# Refining an antibody Fv against a Rhodospirillales membrane protein

The starting design was an antibody Fv modelled against a membrane protein from Rhodospirillales, or possibly one domain of it. All structures and binding outcomes here were predicted by computer, and none was measured experimentally.

Target: MQWTWDDTKDRRNRAKHGLPLSMGEVGLNDPLAISVPDPHPDGDRWISICAVGGRTVVVVHTWPDDGDREEAVGRIISVRPATSHERKRYEDGG

Starting design: VH: EVQLQESGPGLVKPSQSLSLTCTVTGYSITSGYAWNWLRQLPGNKLEWMGYIAYNGFTYYNPSLKRRISITRDTSKNQFFLQLNSVTTEDTATYYCARDIAAGKLGAVYWGQGTSVTVSS VL: DIQMTQTTSSLSASLGDRVTISCRASQDISNFVNWYQQKPDGTVKLLIYYSYILYSGVPSRFSGSGSGTDYSLTISNLDQDDIATYFCQQNYNRLWTFGGGTKLEIK

The predicted pose of the binder on its target:
Amino acid sequence: MQWTWDDTKDRRNRAKHGLPLSMGEVGLNDPLAISVPDPHPDGDRWISICAVGGRTVVVVHTWPDDGDREEAVGRIISVRPATSHERKRYEDGG
Amino acid sequence: EVQLQESGPGLVKPSQSLSLTCTVTGYSITSGYAWNWLRQLPGNKLEWMGYIAYNGFTYYNPSLKRRISITRDTSKNQFFLQLNSVTTEDTATYYCARDIAAGKLGAVYWGQGTSVTVSS
Amino acid sequence: DIQMTQTTSSLSASLGDRVTISCRASQDISNFVNWYQQKPDGTVKLLIYYSYILYSGVPSRFSGSGSGTDYSLTISNLDQDDIATYFCQQNYNRLWTFGGGTKLEIK
């Protein structure tokens, strides 16, 4: 799985949350991540609660159902710190 | 296309170790995902045994934790199951499977399964 | 451990029928449930994940629903290819557990 993002969205995410979208790529490789569908009318978005360097972050991203190709590409939309409730969900999942 | 195939002995004696190989084609086991072992016991009892992740992290079912080891050979794109001190209760069909990425949404690619009997 | 219960172990139905297979979790699992099809030859395929989302390539005559502890798989317009055993599985936590399966036969 390869990840990409929009440079304009990366600048907005850094301004809003103080985090680069590239941090989402690290988080989405967390084997303990918890992912849920984003209830968005336009489709295939996901919300993933991930660990990055001892911190818990929430990543909004696309996710191709068929990730069977190494060249398959997903898109990172936003990255933010997890709330305490979201961190607890991550910790309690295992 | 991602494919997984189990291989190994079909018969193992009690108290010995069960060793199986999953050979993966079409995707590198170091590029992503978790690489799972599961088994189907008599009576349709599916049991998740554990996984080795793309980065080498392992996670095991607590009921098997003292007897199970999952390892890999990345140069051959293979991962392995070892189950120690087997009994007749370990007789099952064994499957390897890859999950849907990042968060363990479910096993999407399954091997065909290999039957293992534990008997004297 | 979260227990998954499929109280119906087998079903018989006719071609073209609509059937519903039920699954109950021992606690609220918040739609973290998957459905699998196991063909008689042992081949396993993912049908539905997150309670209601069809996996890519799965026919739309399969559907999933439910909430909390109670979930179901519905198969409309039954086809000869639907002869299989169907399993629910929770992934609410990292210790995946499966229901006992429901075997579907076509009369």

Numbering runs sequentially along each chain, without an antibody scheme. Binder residues are marked VH or VL, and unmarked residues belong to the target.

VH Tyr27 and VH Tyr109 lay against the target's charged loop around Asp68, while VH Tyr54 and VH Phe57 covered Asn29, Pro31 and Leu32. In CDR-H3, VH Ala101 met Trp63 and VH Leu105 met Trp46. VL Phe32 and VL Tyr50 rested on the strand from Ile34 to Pro37, and VL Arg94 hydrogen-bonded to the backbone of Leu32 and of the C-terminal helix.

Each variant was built on, and compared with, the best design so far, called the parent.

## Variant 1

VL N93S was predicted to boost binding and was carried forward. The CDR-L3 asparagine had packed against Gly93, which the shorter serine only grazed, and the VL Arg94 side chain lost its hydrogen bond to that glycine. These losses do not explain the gain.

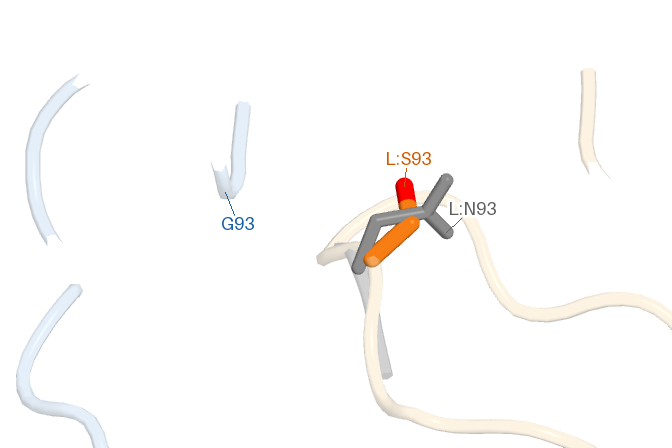
VL N93S beside Gly93, with the old side chain gray, the new one orange and the target blue. Each close-up shows one of several predicted models, with close polar atoms joined by dashes; the text follows the consensus of the predictions, so the two can differ.

## Variant 2

With VH Y27N/Y109R and VL R94K, predicted affinity fell sharply, and no reliable pose emerged. Both tyrosines had rested on the Asp68 loop, and the arginine had bonded to the backbone of Leu32 and Tyr90. Lysine keeps the charge but lacks arginine's broad array of hydrogen-bond donors. Any of the replacements could have been responsible.

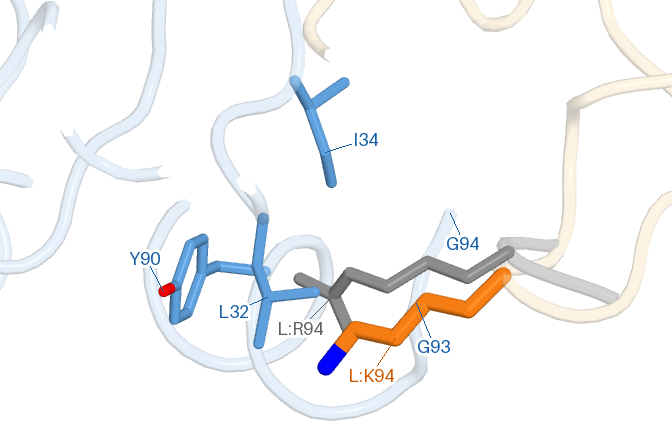
VL R94K with Leu32, Tyr90 and Gly93.

## Variant 3

VH Y54L/F57Y with VL Y92D was computed to be highly unfavorable. The original aromatic residues had covered Asn29, the Pro31–Leu32 patch and Arg89, respectively. Aspartate might seem a natural partner for Arg89, but it gives up the ring's packing surface. The complex was too uncertain to reveal which change mattered.

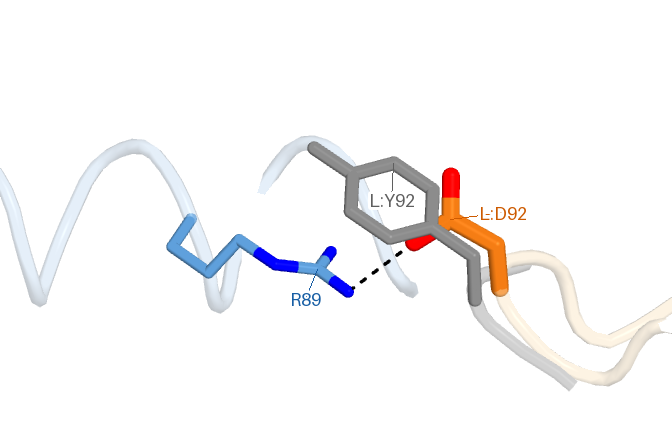
VL Y92D beside Arg89.

## Variant 4

VH Y109F with VL F32L/S93N was expected to hurt binding. Without its hydroxyl, VH Phe109 could not hydrogen-bond to Asp68 and scarcely reached it, whereas VL Leu32 still met Val36. The lost bond and the reversal of variant 1 are both plausible causes.

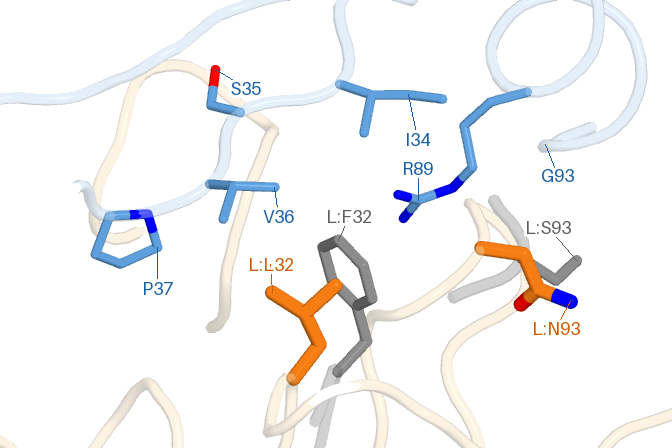
VL F32L/S93N with Val36, Arg89 and Gly93.

## Variant 5

VH Y27L/F57L/Y59P with VL Y52S left predicted affinity about level, so the parent stayed. VH Leu27 let go of the Asp68–Glu70 stretch, while VH Leu57 preserved the packing on Pro31 and Leu32, suggesting that this patch accepts an aliphatic side chain. The other replaced residues had made little contact in the parent.

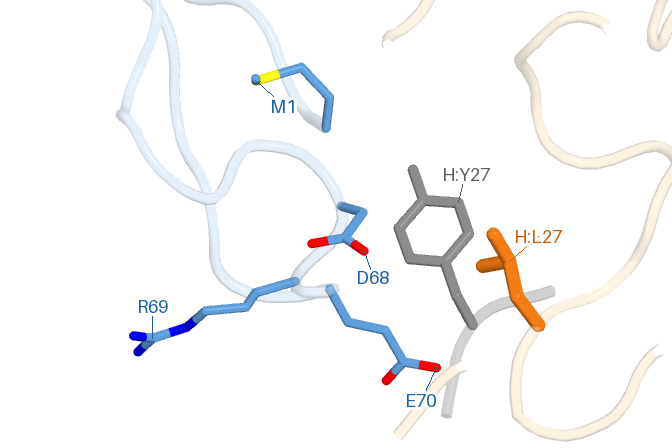
VH Y27L near Asp68, Arg69 and Glu70.

## Variant 6

VH K104L was predicted to diminish binding. The CDR-H3 lysine had lain along Ala33 and Ser35, but leucine only brushed Ala33. A long, flexible side chain with a polar tip probably suits this site better than a branched hydrophobic one.

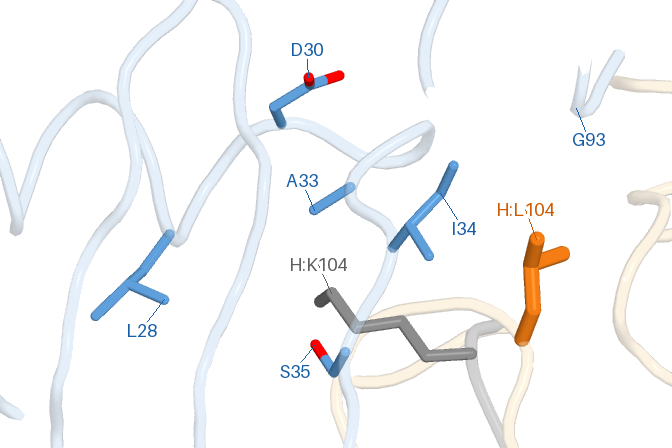
VH K104L with Ala33, Ile34 and Ser35.

## Variant 7

Predicted affinity rose with VL F32Q, and this variant became the parent. The CDR-L1 glutamine kept the ring's contact with Val36 and added a hydrogen bond to Arg89. Its amide appears well suited to a boundary between nonpolar and charged surfaces. Elsewhere, VH Lys104 shifted from Ala33 to Pro31, and VH Ala102 gained contact with Trp63.

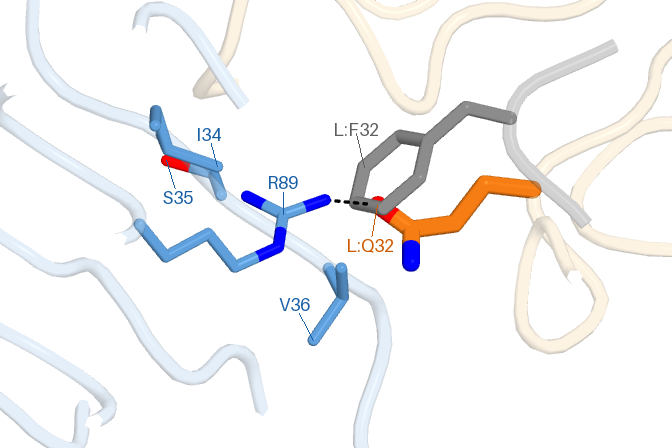
VL F32Q with Val36 and Arg89.

## Variant 8

VH A102P was computed to be neutral and was set aside. Proline retained alanine's packing on Trp46 and Trp63 and also reached Ser35 and His61. VH Ser31 lost a backbone hydrogen bond to Met1, which may have offset the broader contact.

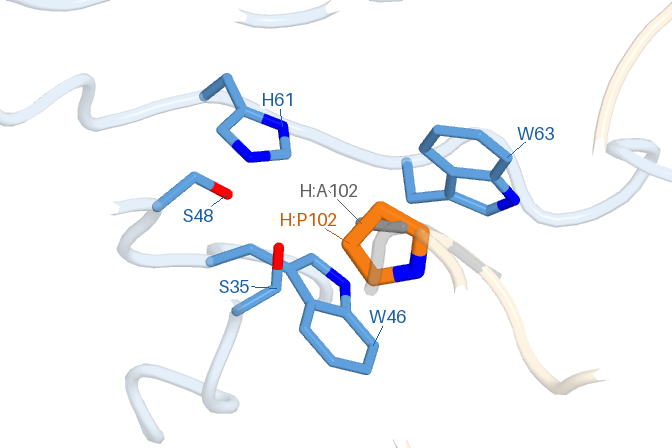
VH A102P among Ser35, Trp46, His61 and Trp63.

## Variant 9

VH Y54H/A101R/A102P/K104R made little difference to predicted binding, and the parent was retained. VH His54 kept the bond to the Asn29 backbone, and VH Arg101 still lay against Trp46 and Trp63. VH Pro102 reached His61, but VH Arg104 lost lysine's hold on Pro31. Gains and losses may have cancelled.

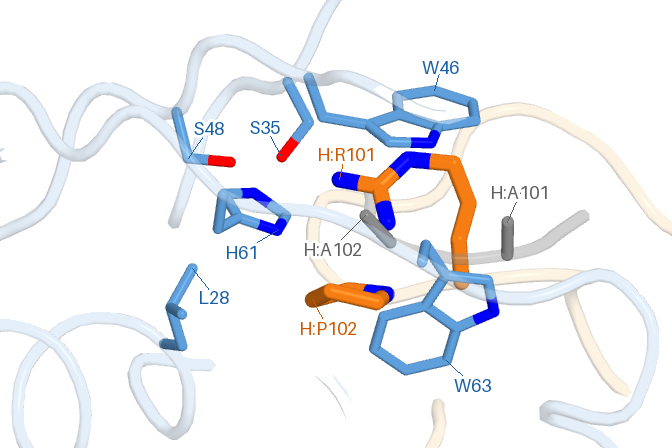
VH A101R/A102P with Trp46, His61 and Trp63.

## Variant 10

On its own, VH A101R was computed to be unfavorable. Arginine kept the tryptophan contacts and added a hydrogen bond to the Trp63 backbone. However, VH Tyr33 lost its packing and hydrogen bond with Trp63, and VH Arg98 lost its salt bridge to Asp68. The new bond apparently did not repay the disturbance to its neighbors.

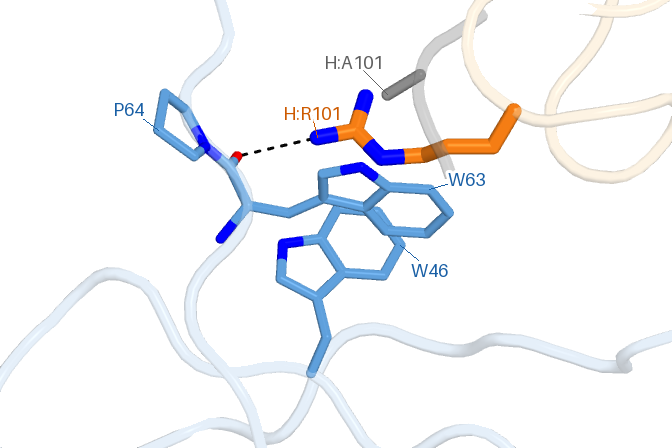
VH A101R near Trp46, Trp63 and Pro64, with the parent laid onto the new pose.

## Variant 11

Predicted affinity fell with VH F57W. Phenylalanine had spanned Pro31 and Leu32, whereas tryptophan met only Pro31, and VH Lys104 lost its bond to the Pro31 backbone. The indole was probably too bulky for this small hydrophobic patch.

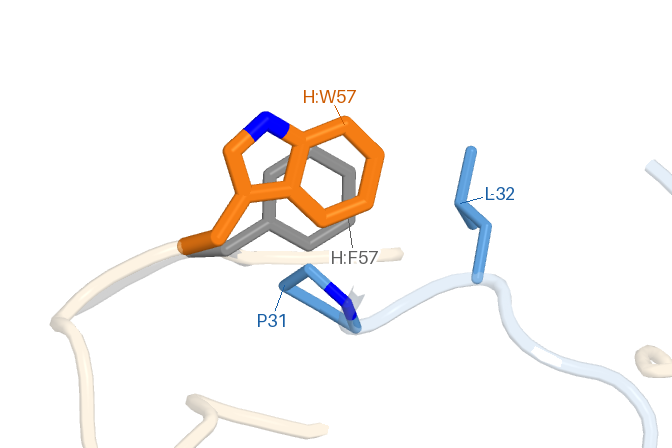
VH F57W beside Pro31 and Leu32.

## Variant 12

VH S31H/N55V/L105Y with VL R94I was expected to hurt binding severely, and the Fv could not be placed with confidence. In the parent, VH Ser31 had met Met1 and Glu70, VH Asn55 had made only glancing contact, and VH Leu105 had rested on Trp46. Isoleucine cannot reproduce the side-chain bonds from VL Arg94 to Leu32 and Tyr90, although that loss was not tested alone.

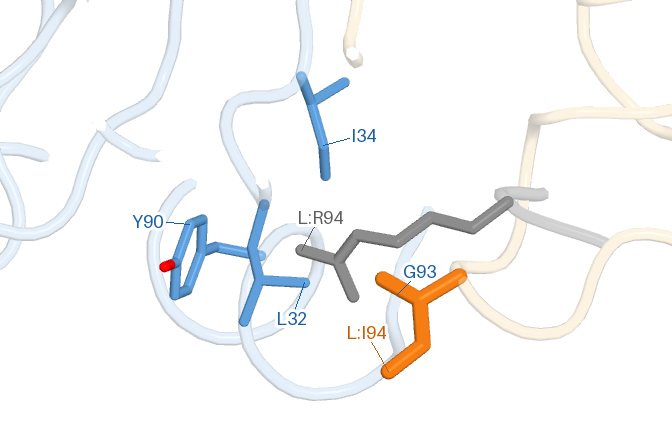
VL R94I with Leu32, Ile34, Tyr90 and Gly93.

## Variant 13

VH Y54H/I100Y/A102P was computed to be favorable and became the parent. VH Tyr100 reached Trp46, where isoleucine had made no steady contact, and VH Pro102 nestled among Ser35, Trp46, His61 and Trp63. VH His54 gave up tyrosine's hydrogen bonds to Asn29. Fuller coverage of the aromatic patch may explain the gain, but proline alone had been neutral and the other replacements were not isolated.

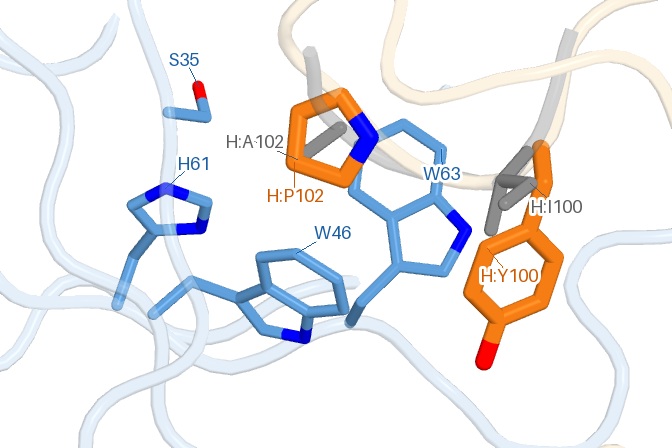
VH I100Y/A102P with Ser35, Trp46, His61 and Trp63.

## Variant 14

On this parent, VH A101R was predicted to diminish binding. Arginine formed a salt bridge to Asp65 and bonded to the Trp63 backbone, but packing was lost between VH Tyr33 and Trp63, VH Tyr100 and Trp46, and VH Pro102 and Ser35. As in variant 10, the cost seemed to fall on neighboring residues.

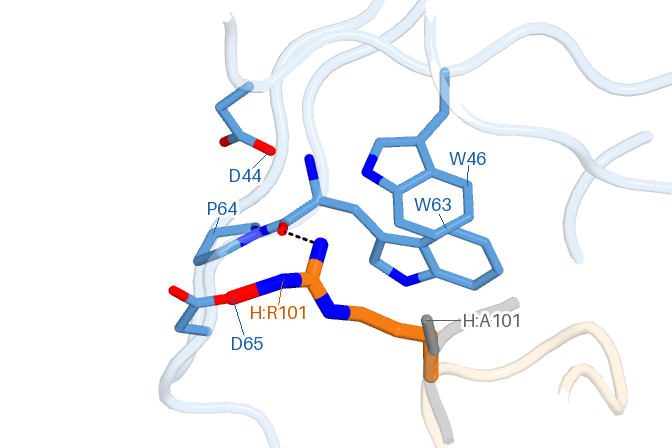
VH A101R with Trp46, Trp63 and Asp65.

## Variant 15

VL Y49H was expected neither to help nor to hurt binding, and was not kept. The smaller ring at this framework position held on to Trp46 but lost Pro37, and VH Tyr100 slipped off Trp46. Neither lost contact appeared essential.

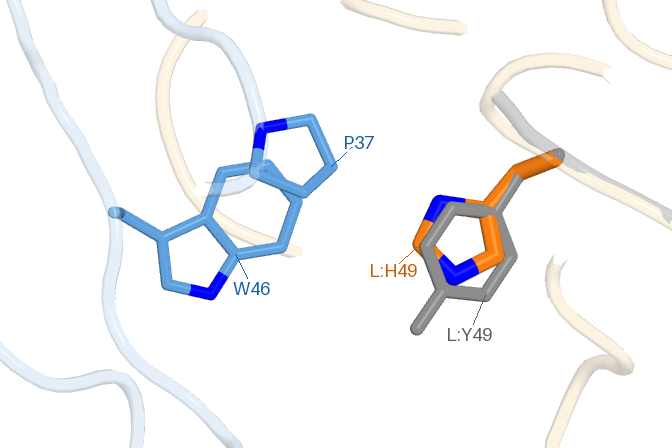
VL Y49H with Pro37 and Trp46.

## Variant 16

Predicted affinity hardly moved with VH S28T/R98Y/A101Y, leaving the parent in place. VH Thr28 added a side-chain hydrogen bond to Glu70, while VH Tyr98 forfeited the salt bridge to Asp68. VH Tyr101 packed against Trp46 and Trp63 as alanine had, so a large side chain could evidently fit there.

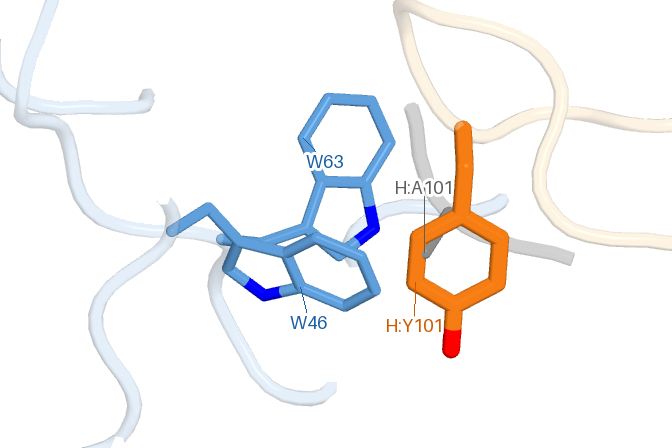
VH A101Y beside Trp46 and Trp63.

## Variant 17

VH A101G/L105V with VL Y50R was predicted to diminish binding greatly, and gave no dependable pose. The VH replacements trimmed side chains that had covered the tryptophan patch, and the VL replacement put a charge where tyrosine had lain on Val36 and Pro37. Loss of nonpolar packing is a reasonable, though unconfirmed, explanation.

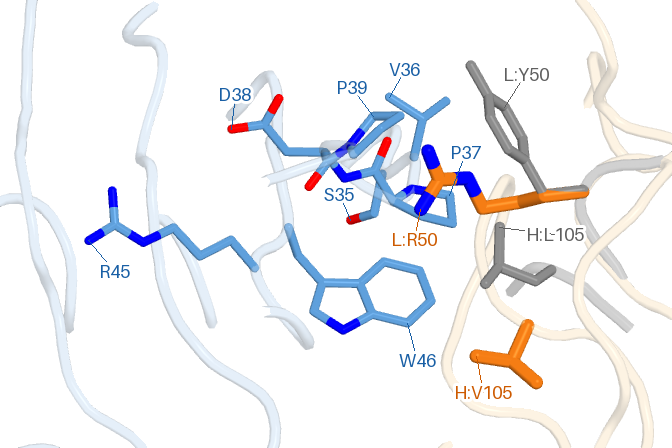
VL Y50R and VH L105V near Val36, Pro37 and Trp46, with the variant laid onto the parent's pose.

## Variant 18

VH G32I/A101R/K104R with VL Y55K was expected to help binding and was adopted. Where glycine had made no lasting contact, VH Ile32 packed against Met1, Asn29 and Trp63, and VH His54 now hydrogen-bonded to Asn29. VH Arg101 formed salt bridges with Asp44 and Asp65, while VH Tyr33 stayed on Trp63. VH Arg104 lost lysine's bond to Pro31, and VL position 55 remained out of contact.

Because VH A101R alone had been unfavorable on the same parent, the accompanying replacements must have outweighed or removed its cost. Their individual shares are unknown.

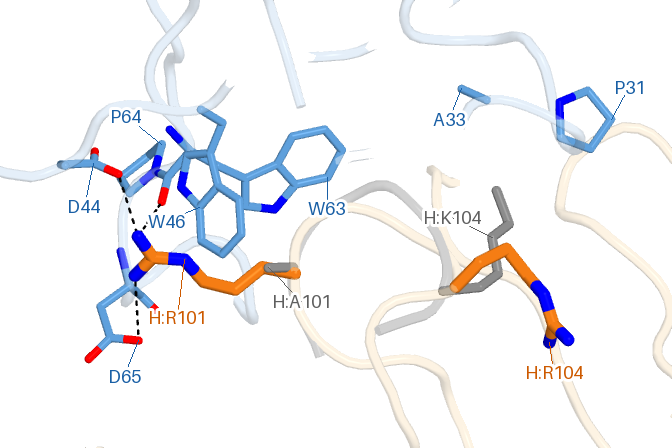
VH A101R/K104R with Pro31, Asp44, Trp46, Trp63 and Asp65.

## The final design

Variant 18 was the best overall, with predicted binding far stronger than at the start and a confidently modelled interface. It carried VH G32I/Y54H/I100Y/A101R/A102P/K104R and VL F32Q/Y55K/N93S.

Final design: VH: EVQLQESGPGLVKPSQSLSLTCTVTGYSITSIYAWNWLRQLPGNKLEWMGYIAHNGFTYYNPSLKRRISITRDTSKNQFFLQLNSVTTEDTATYYCARDYRPGRLGAVYWGQGTSVTVSS VL: DIQMTQTTSSLSASLGDRVTISCRASQDISNQVNWYQQKPDGTVKLLIYYSYILKSGVPSRFSGSGSGTDYSLTISNLDQDDIATYFCQQNYSRLWTFGGGTKLEIK

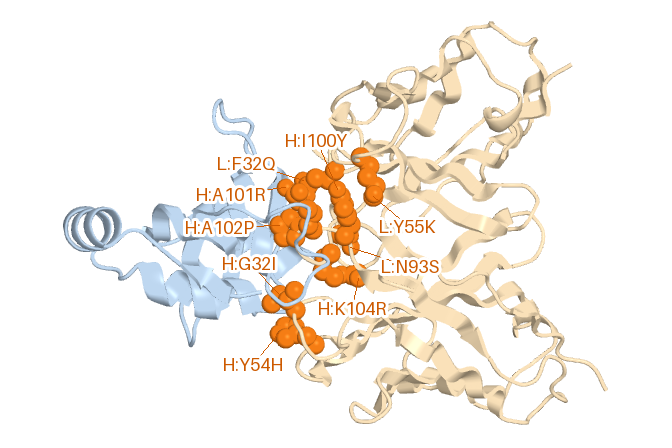
The final complex, with the target pale blue, the binder pale orange and side chains that differ from the start as orange spheres.

## What this target wants

The predictions favored nonpolar coverage of Trp46 and Trp63, supplied by VH Ile32, VH Tyr33, VH Pro102 and VH Leu105. Beside this core, VL Tyr50 covered Val36 and Pro37, and the Pro31–Leu32 patch preferred phenylalanine to tryptophan at VH position 57.

Around the rim, they favored polar partners: VL Gln32 for Arg89, VH Tyr109 and VH Arg98 for Asp68, and VL Arg94 for exposed backbone, with a small serine at VL position 93. Arginine at VH position 101 reached Asp44 and Asp65, but was part of a gain only in a combination that preserved VH Tyr33 against Trp63.

The predictions argued against leucine at VH position 104 and against gaining a polar bond at the expense of neighboring packing. Every severe drop involved replacing VL Arg94, VL Tyr92 or VL Tyr50, always alongside other changes, so these residues are prudent to keep until tested singly.